Client: The target is an RNA 2',3'-cyclic phosphodiesterase from Candidatus Roizmanbacteria, possibly one domain of it: MRLFLGVSIPNESTKQMRTSIEAIKNEYPEFDWIPEENYHLTIFFFGERSEDKIPDMIEGIEQTIFDLDQTQLSMSRLGLFVKKGITMHVAYERNKTIEIIHDRIISILGSQTPQMHDIYIPHTTVAKYKLPSKQQYFHLKKKIQKISIDIEFQLDTLHLYESVSKKPFPEYRIIHTFHLQ
My binder is a 68-residue helical minibinder, and this is its starting sequence: SEEERQRRVREVLEEFLEELGLSYEDKGVLERFLETDSSEFADIRQRLYFKLKANGITFREFRRVLRQ

Backbone model:
Amino acid sequence: MRLFLGVSIPNESTKQMRTSIEAIKNEYPEFDWIPEENYHLTIFFFGERSEDKIPDMIEGIEQTIFDLDQTQLSMSRLGLFVKKGITMHVAYERNKTIEIIHDRIISILGSQTPQMHDIYIPHTTVAKYKLPSKQQYFHLKKKIQKISIDIEFQLDTLHLYESVSKKPFPEYRIIHTFHLQ
Amino acid sequence: SEEERQRRVREVLEEFLEELGLSYEDKGVLERFLETDSSEFADIRQRLYFKLKANGITFREFRRVLRQ
């Protein structure tokens, strides 16, 4: 099972995101726009795990969060990640609670992601595309920098998700739900 | 009853403080440890988690008594 700990985006925040990106979505219809039901914030990606490990993972996540209060998350801008292609995402303001959760999972579960050397960058992916030309990239970057994002929502629950391979986009299934104080 | 519940939570707090080598008068030290997100106190948080779980006590209930 391909597993991750994540945050669902509330319907009202999704509606605000839709409004904010409508113009850029209309201009770049060739991008692989992520379906809104798949929007999420990943806190920790576990990767492939056997089903018999899930009870221990649930216990470990509970140990991570049992003393943490609800918090407000703030989406503040659009950004681009560049690797073999581009990933357009909504970036978040720094939040201590999700950083603490991420770091405690490393300590308590002892498991490492394939990217344990990478810095954790909270984000919500909205689109993917193949690698464009340098001119196309900088044109896109300049356009998205003019888009205002100011979306806030309460973080009160987390989910252990399974990512099920499906085309054109994966299906995310909730395995377990966790509540902050 | 709410009074019986609070008495039970206080008893668990007293037991946990004793296990840490602290008296009830030192509960403010425990409060500061729990507010500090340092790896030095990870063992204390883990021990508290299991203590509360074994007694069916939420962290909210425990914190309320701890802060009295």
């Amino acid at each position: 099972m391909r597993l991750f700990l994540g945050v669902s985006i509330p319907n009202e925040s999704t509606k605000q995101m839709r409004t904010s990106i409508e113009a850029i979505k209309n201009e770049y219809p060739e991008f692989d726009w992520i379906p809104e039901e798949n929007y999420h914030l990943t806190i920790f990606f576990f990767g492939e795990r056997s089903e018999d490990k899930i009870p221990d993972m649930i216990e470990g996540i509970e140990q991570t969060i049992f003393d943490l209060d609800q918090t407000q998350l703030s989406m503040s801008r659009l950004g681009l990640f560049v690797k073999k292609g581009i990933t357009m995402h909504v970036a978040y303001e720094r939040n201590k609670t999700i950083e603490i959760i991420h770091d405690r999972i490393i300590s308590i579960l002892g498991s490492q992601t394939p990217q344990m050397h990478d810095i954790y960058i909270p984000h919500t992916t909205v689109a993917k595309y193949k690698l464009p030309s340098k001119q196309q990239y900088f044109h896109l970057k300049k356009k998205i920098q003019k888009i205002s994002i100011d979306i806030e929502f309460q973080l009160d629950t987390l989910h252990l998700y399974e990512s099920v391979s499906k085309k054109p986009f994966p299906e995310y299934r909730i395995i377990h739900t966790f509540h902050l104080q | 009853s709410e009074e019986e519940r609070q008495r039970r939570v206080r008893e668990v707090l007293e037991e946990f403080l004793e296990e840490l080598g602290l008296s009830y008068e030192d509960k403010g030290v425990l409060e500061r440890f729990l507010e500090t997100d340092s790896s030095e106190f990870a063992d204390i948080r883990q021990r508290l988690y299991f203590k509360l779980k074994a007694n069916g006590i939420t962290f909210r209930e425990f914190r309320r008594v701890l802060r009295q």
What does the site look like?

Consultant: It is a mostly helical surface. The target's E59, E62, Q63, T64 and F66 lie on one helical stretch, K96, I100, R104 and I108 on another, with loop residues D67, L68, D69 and Q181 beside them. So there is a greasy patch around F66, acids at E59 and D69, and a base at R104. The binder meets it mainly through helix 3 (R45, Q46, L48, Y49, F50, K53) and helix 4 (F59, R60, R63), with D37 reaching in from a loop. All of this is modelled: the structures are computed, and so is every verdict on whether an edit helps, hurts or leaves binding alone.

Client: The first step is F50P. F50 sits in helix 3 and packs against the target's Q63. How does this edit alter the interaction?

Consultant: The interaction is predicted to be diminished, so the starting design remains the reference. The model no longer places the residue confidently, so there are no new contacts to read. Proline fits poorly inside a helix, which probably matters more than the lost packing.

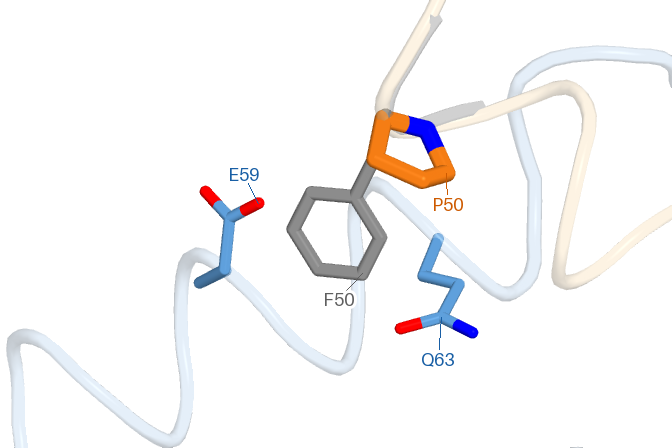
Close-up of F50P, with the target's E59 and Q63 drawn; the old side chain is gray, the new one orange and the target blue. Dashes in these pictures mark polar contacts in a single prediction; the text counts only contacts that most of the models share.

Client: Next, L48V and L52Y together, both in helix 3. L48 packs on the target's F66, and L52 only grazes it. Hypothetically, better or worse?

Consultant: Worse, by prediction, and the reference stands. Neither new side chain gets a trustworthy placement. Valine is smaller than leucine and may fill the space by F66 less well, but this pair can't say which edit does the harm.

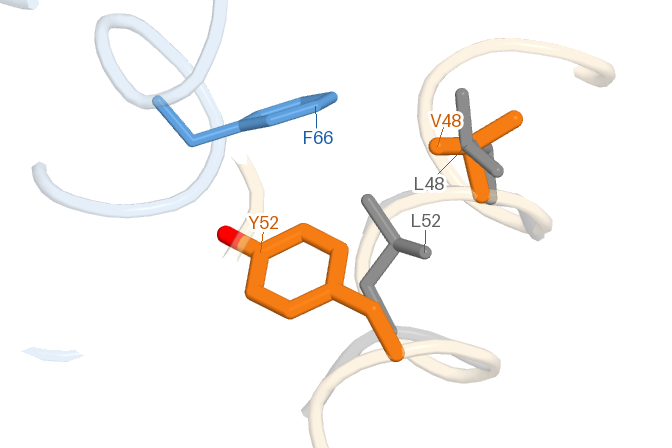
Close-up of L48V and L52Y, with the target's F66 drawn.

Client: I'm planning F59H, in helix 4. F59 packs on the target's F66, D67 and Q181. What happens to binding?

Consultant: Predicted binding drops sharply, and the reference is unchanged. H59 has no reliable position in the model. Histidine is smaller and more polar than phenylalanine, so it is likely a poorer partner for F66.

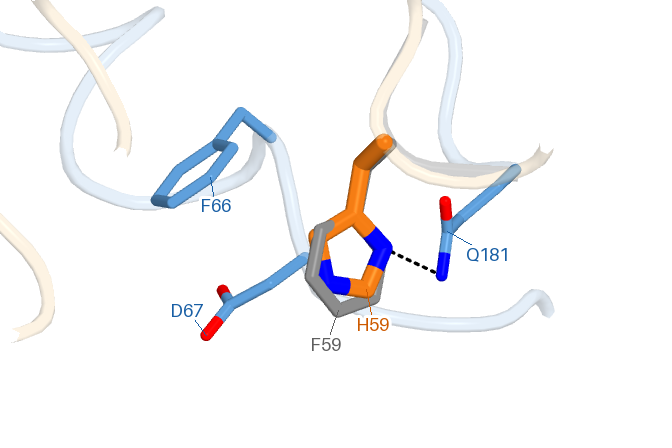
Close-up of F59H, with the target's F66, D67 and Q181 drawn.

Client: Then Q46I, in helix 3, where Q46 hydrogen-bonds to the target's Q63. How does the variant compare with the reference in affinity?

Consultant: It is predicted to outperform the reference, and it becomes the new one. I46 gives up the hydrogen bond and makes only slight contact with Q63. The contacts don't account for the gain; a greasy side chain simply seems to suit this spot.

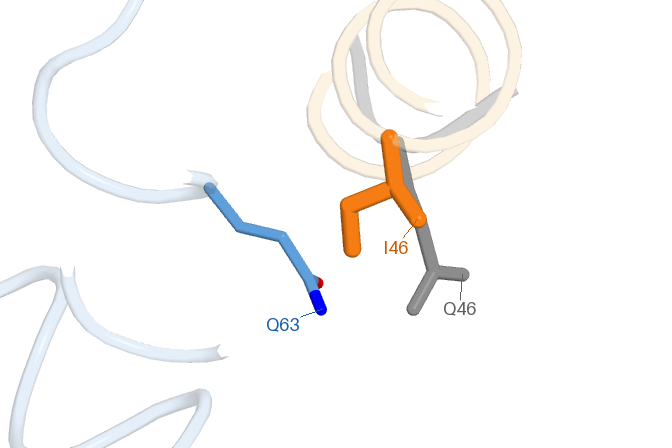
Close-up of Q46I, with the target's Q63 drawn.

Client: From that design, R45M. R45, in helix 3, packs on the target's F66, D67 and R104 and forms a salt bridge with D67, though its charge also sits near that of R104. Does losing the charge alter the interaction?

Consultant: The model has it greatly diminished, so the Q46I design stays the reference. M45 can't be placed with confidence. Methionine is uncharged and cannot pair with D67, which likely costs more than easing the repulsion from R104 returns.

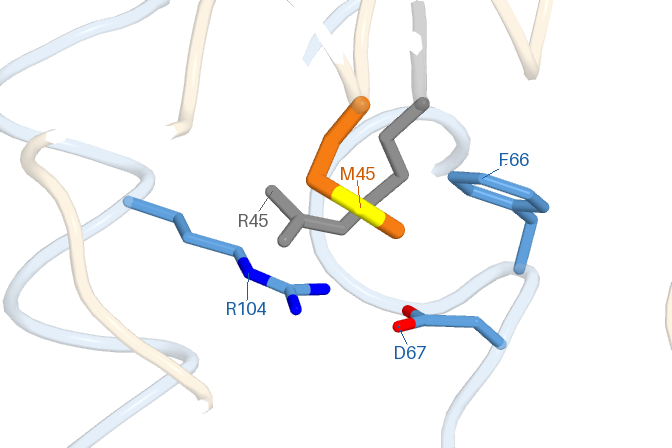
Close-up of R45M, with the target's F66, D67 and R104 drawn.

Client: L48Y puts an aromatic ring where L48 packs on the target's F66. Would that make the binder better or worse?

Consultant: Far worse, according to the prediction, and the reference holds. Y48 has no dependable pose. Tyrosine is bulkier than leucine and probably doesn't fit here.

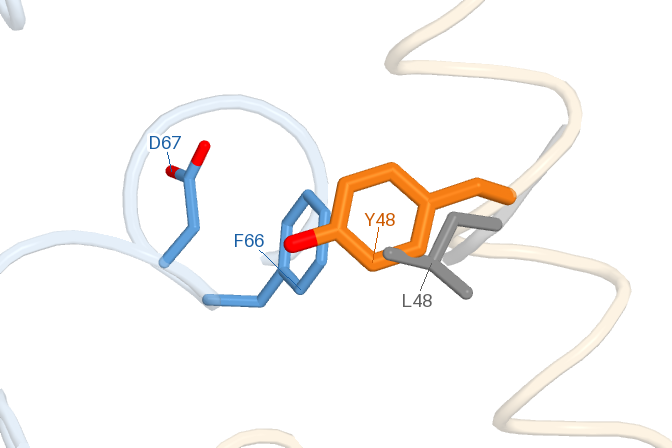
Close-up of L48Y, with the target's F66 and D67 drawn.

Client: Now L34F with L52P. L34, in helix 2, has no steady contact with the target; L52, in helix 3, packs on the target's F66. What happens to binding?

Consultant: Binding is expected to fall steeply, and the reference stays put. Neither new residue holds a steady contact, and helix 4 suffers too: F59 loses its packing on the target's Q181, and R60 its backbone hydrogen bond to Q181. A proline within helix 3 is a plausible culprit, but the edits are not separated.

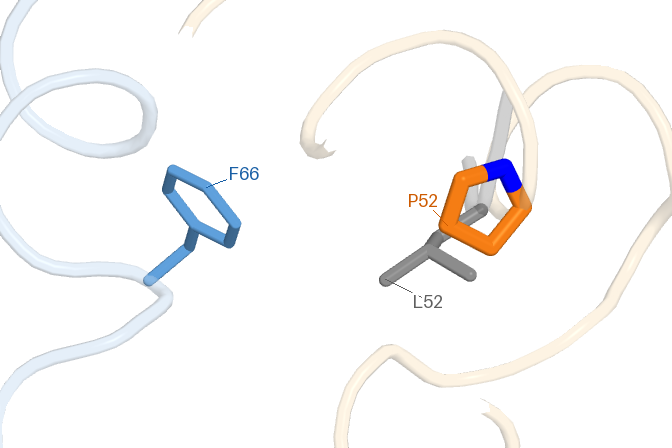
Close-up of L52P, with the target's F66 drawn.

Client: Next, D37H in the loop plus A42E in helix 3. D37 packs on the target's I100 and forms a salt bridge with R104; A42 touches nothing steadily. How does the pair compare with the reference?

Consultant: It is predicted to beat the reference, and both edits are carried forward. H37 packs on the target's D67, L68 and I100, while E42 takes over the salt bridge with R104. R45 gains a hydrogen bond to the backbone of Q63, though L52 and R60 lose contacts with F66 and Q181. The acid facing R104 is kept, just moved, which may be why the swap is tolerated; the credit belongs to the pair.

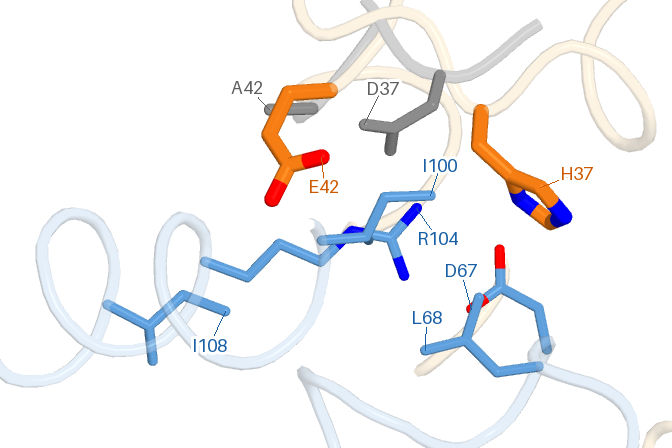
Close-up of D37H and A42E, with the target's D67, L68, I100, R104 and I108 drawn.

Client: Y49F and R60K come together. Y49, in helix 3, hydrogen-bonds to the target's E59 and packs on E59, E62, Q63 and F66; R60, in helix 4, grazes Q181. How is the interaction altered?

Consultant: It is diminished, by prediction, so the reference doesn't move. F49 keeps all the packing but lacks the hydroxyl and loses the hydrogen bond, a likely part of the cost. K60 touches Q181 as lightly as before. Elsewhere, I46 gains packing on the target's I108 and E42 loses its salt bridge with R104. The two edits can't be told apart.

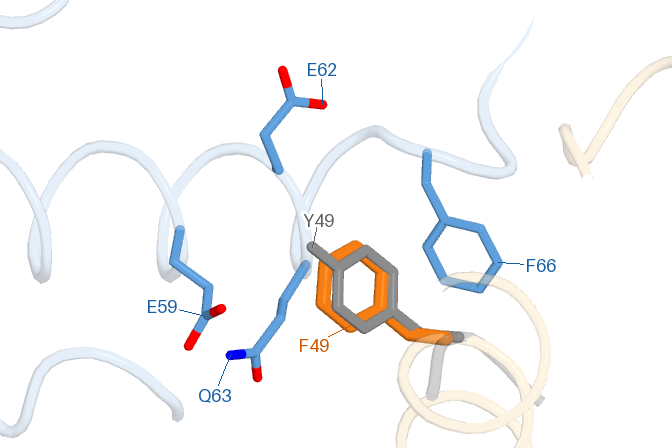
Close-up of Y49F, with the target's E59, E62, Q63 and F66 drawn.

Client: I46L is a small change at a residue that only brushes the target's Q63 and I108. Better or worse?

Consultant: Better, the model says, and L46 joins the reference. Its contacts are the same light ones, so they don't explain the gain.

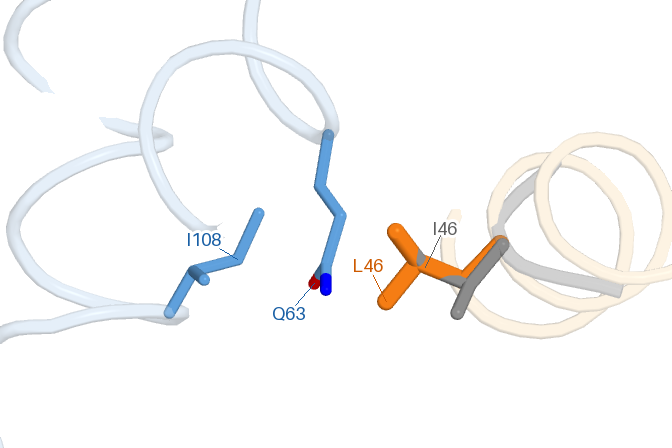
Close-up of I46L, with the target's Q63 and I108 drawn.

Client: I'd like to try R63T, in helix 4. R63 forms a salt bridge with the target's D69. What happens to binding?

Consultant: Predicted binding falls a long way, and the reference stays. T63 has no steady contact, although R60 now packs on Q181. Threonine carries no charge to pair with D69, the probable reason.

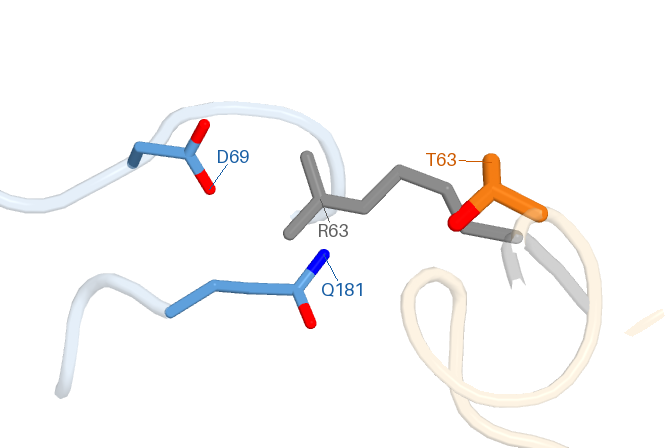
Close-up of R63T, with the target's D69 and Q181 drawn.

Client: T36D is at the end of helix 2, where T36 lightly touches the target's K96. How does it compare with the reference?

Consultant: It is predicted to fall short, so the reference is kept. D36 makes no steady contact. An acid near a lysine might be expected to help, so the contacts leave this result largely unexplained.

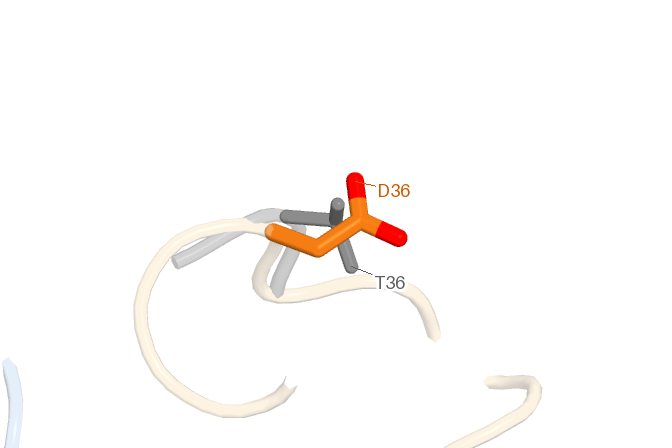
Close-up of T36D, with no target residue close enough to be drawn.

Client: Back to R63, this time as R63K, which keeps the positive charge opposite the target's D69. How does that alter the interaction?

Consultant: The interaction is again diminished in the prediction, and the reference is unchanged. K63 doesn't hold the salt bridge. Charge alone appears not to be enough; arginine's larger head group may matter.

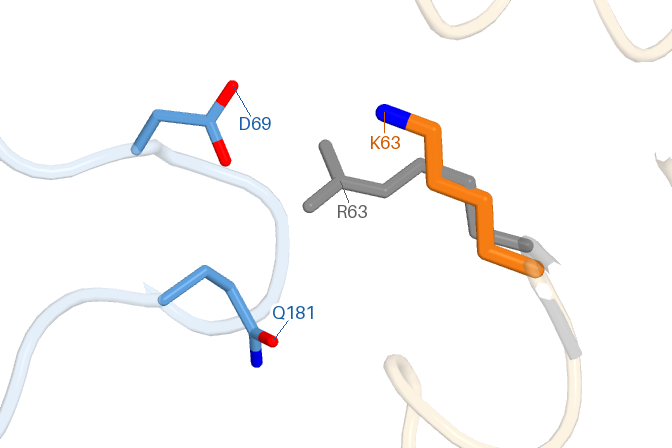
Close-up of R63K, with the target's D69 and Q181 drawn.

Client: Y49M swaps the ring that packs on the target's E59, E62, Q63 and F66, and bonds to E59, for a flexible chain. Better or worse?

Consultant: Much worse, as modelled, and the reference holds. M49 packs only on Q63 and F66. H37 gains a hydrogen bond to R104, and E42 trades its salt bridge with R104 for contacts with S107 and I108. Methionine has neither ring nor hydroxyl, which likely explains the loss at E59.

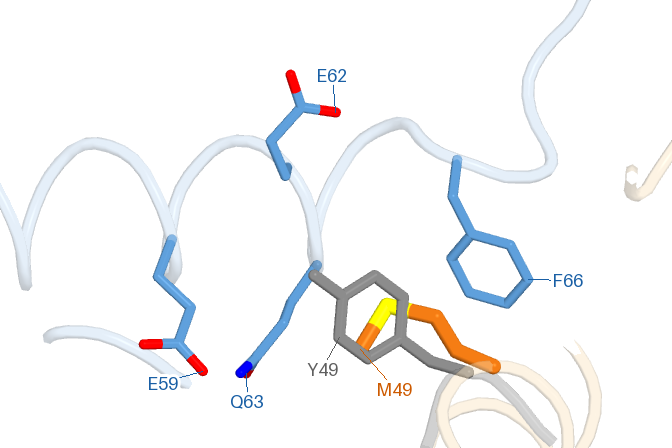
Close-up of Y49M, with the target's E59, E62, Q63 and F66 drawn.

Client: Last, L52Y on its own. L52 barely reaches the target's F66. What happens to binding?

Consultant: Binding is predicted to decrease, so the reference survives. Y52 does pack on F66, but K53 loses its salt bridge with the target's E59, which may outweigh the added packing.

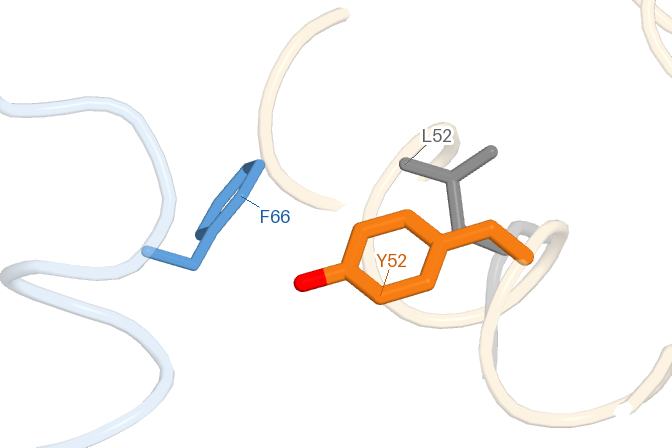
Close-up of L52Y, with the target's F66 drawn.

Client: So which design stands at the end?

Consultant: The one carrying D37H, A42E and Q46L, predicted to be far better than the start: SEEERQRRVREVLEEFLEELGLSYEDKGVLERFLETHSSEFEDIRLRLYFKLKANGITFREFRRVLRQ

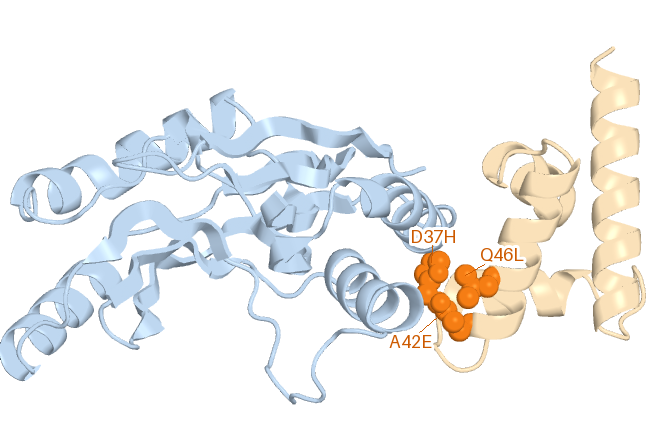
The whole final complex, target pale blue and binder pale orange, with the side chains that differ from the start as orange spheres.

Client: What does this target want from a binder?

Consultant: The predictions favor a greasy core around the target's F66, ringed by matched charges. F59 and L48 serve that core: histidine at 59 and tyrosine at 48 both look very costly. Position 49 wants tyrosine, for its ring and its hydroxyl; methionine fares badly, and phenylalanine was tested only alongside R60K. Position 46 favors a greasy residue, leucine over isoleucine over glutamine. For charge, keep R45 facing D67, K53 facing E59, and arginine itself at 63 facing D69, since lysine falls short there. E42 answers R104 while H37 packs on D67, L68 and I100, though those two were tested only as a pair. Avoid proline in helix 3, with the caveat that L52P came with L34F, and leave L52 and T36 as they are.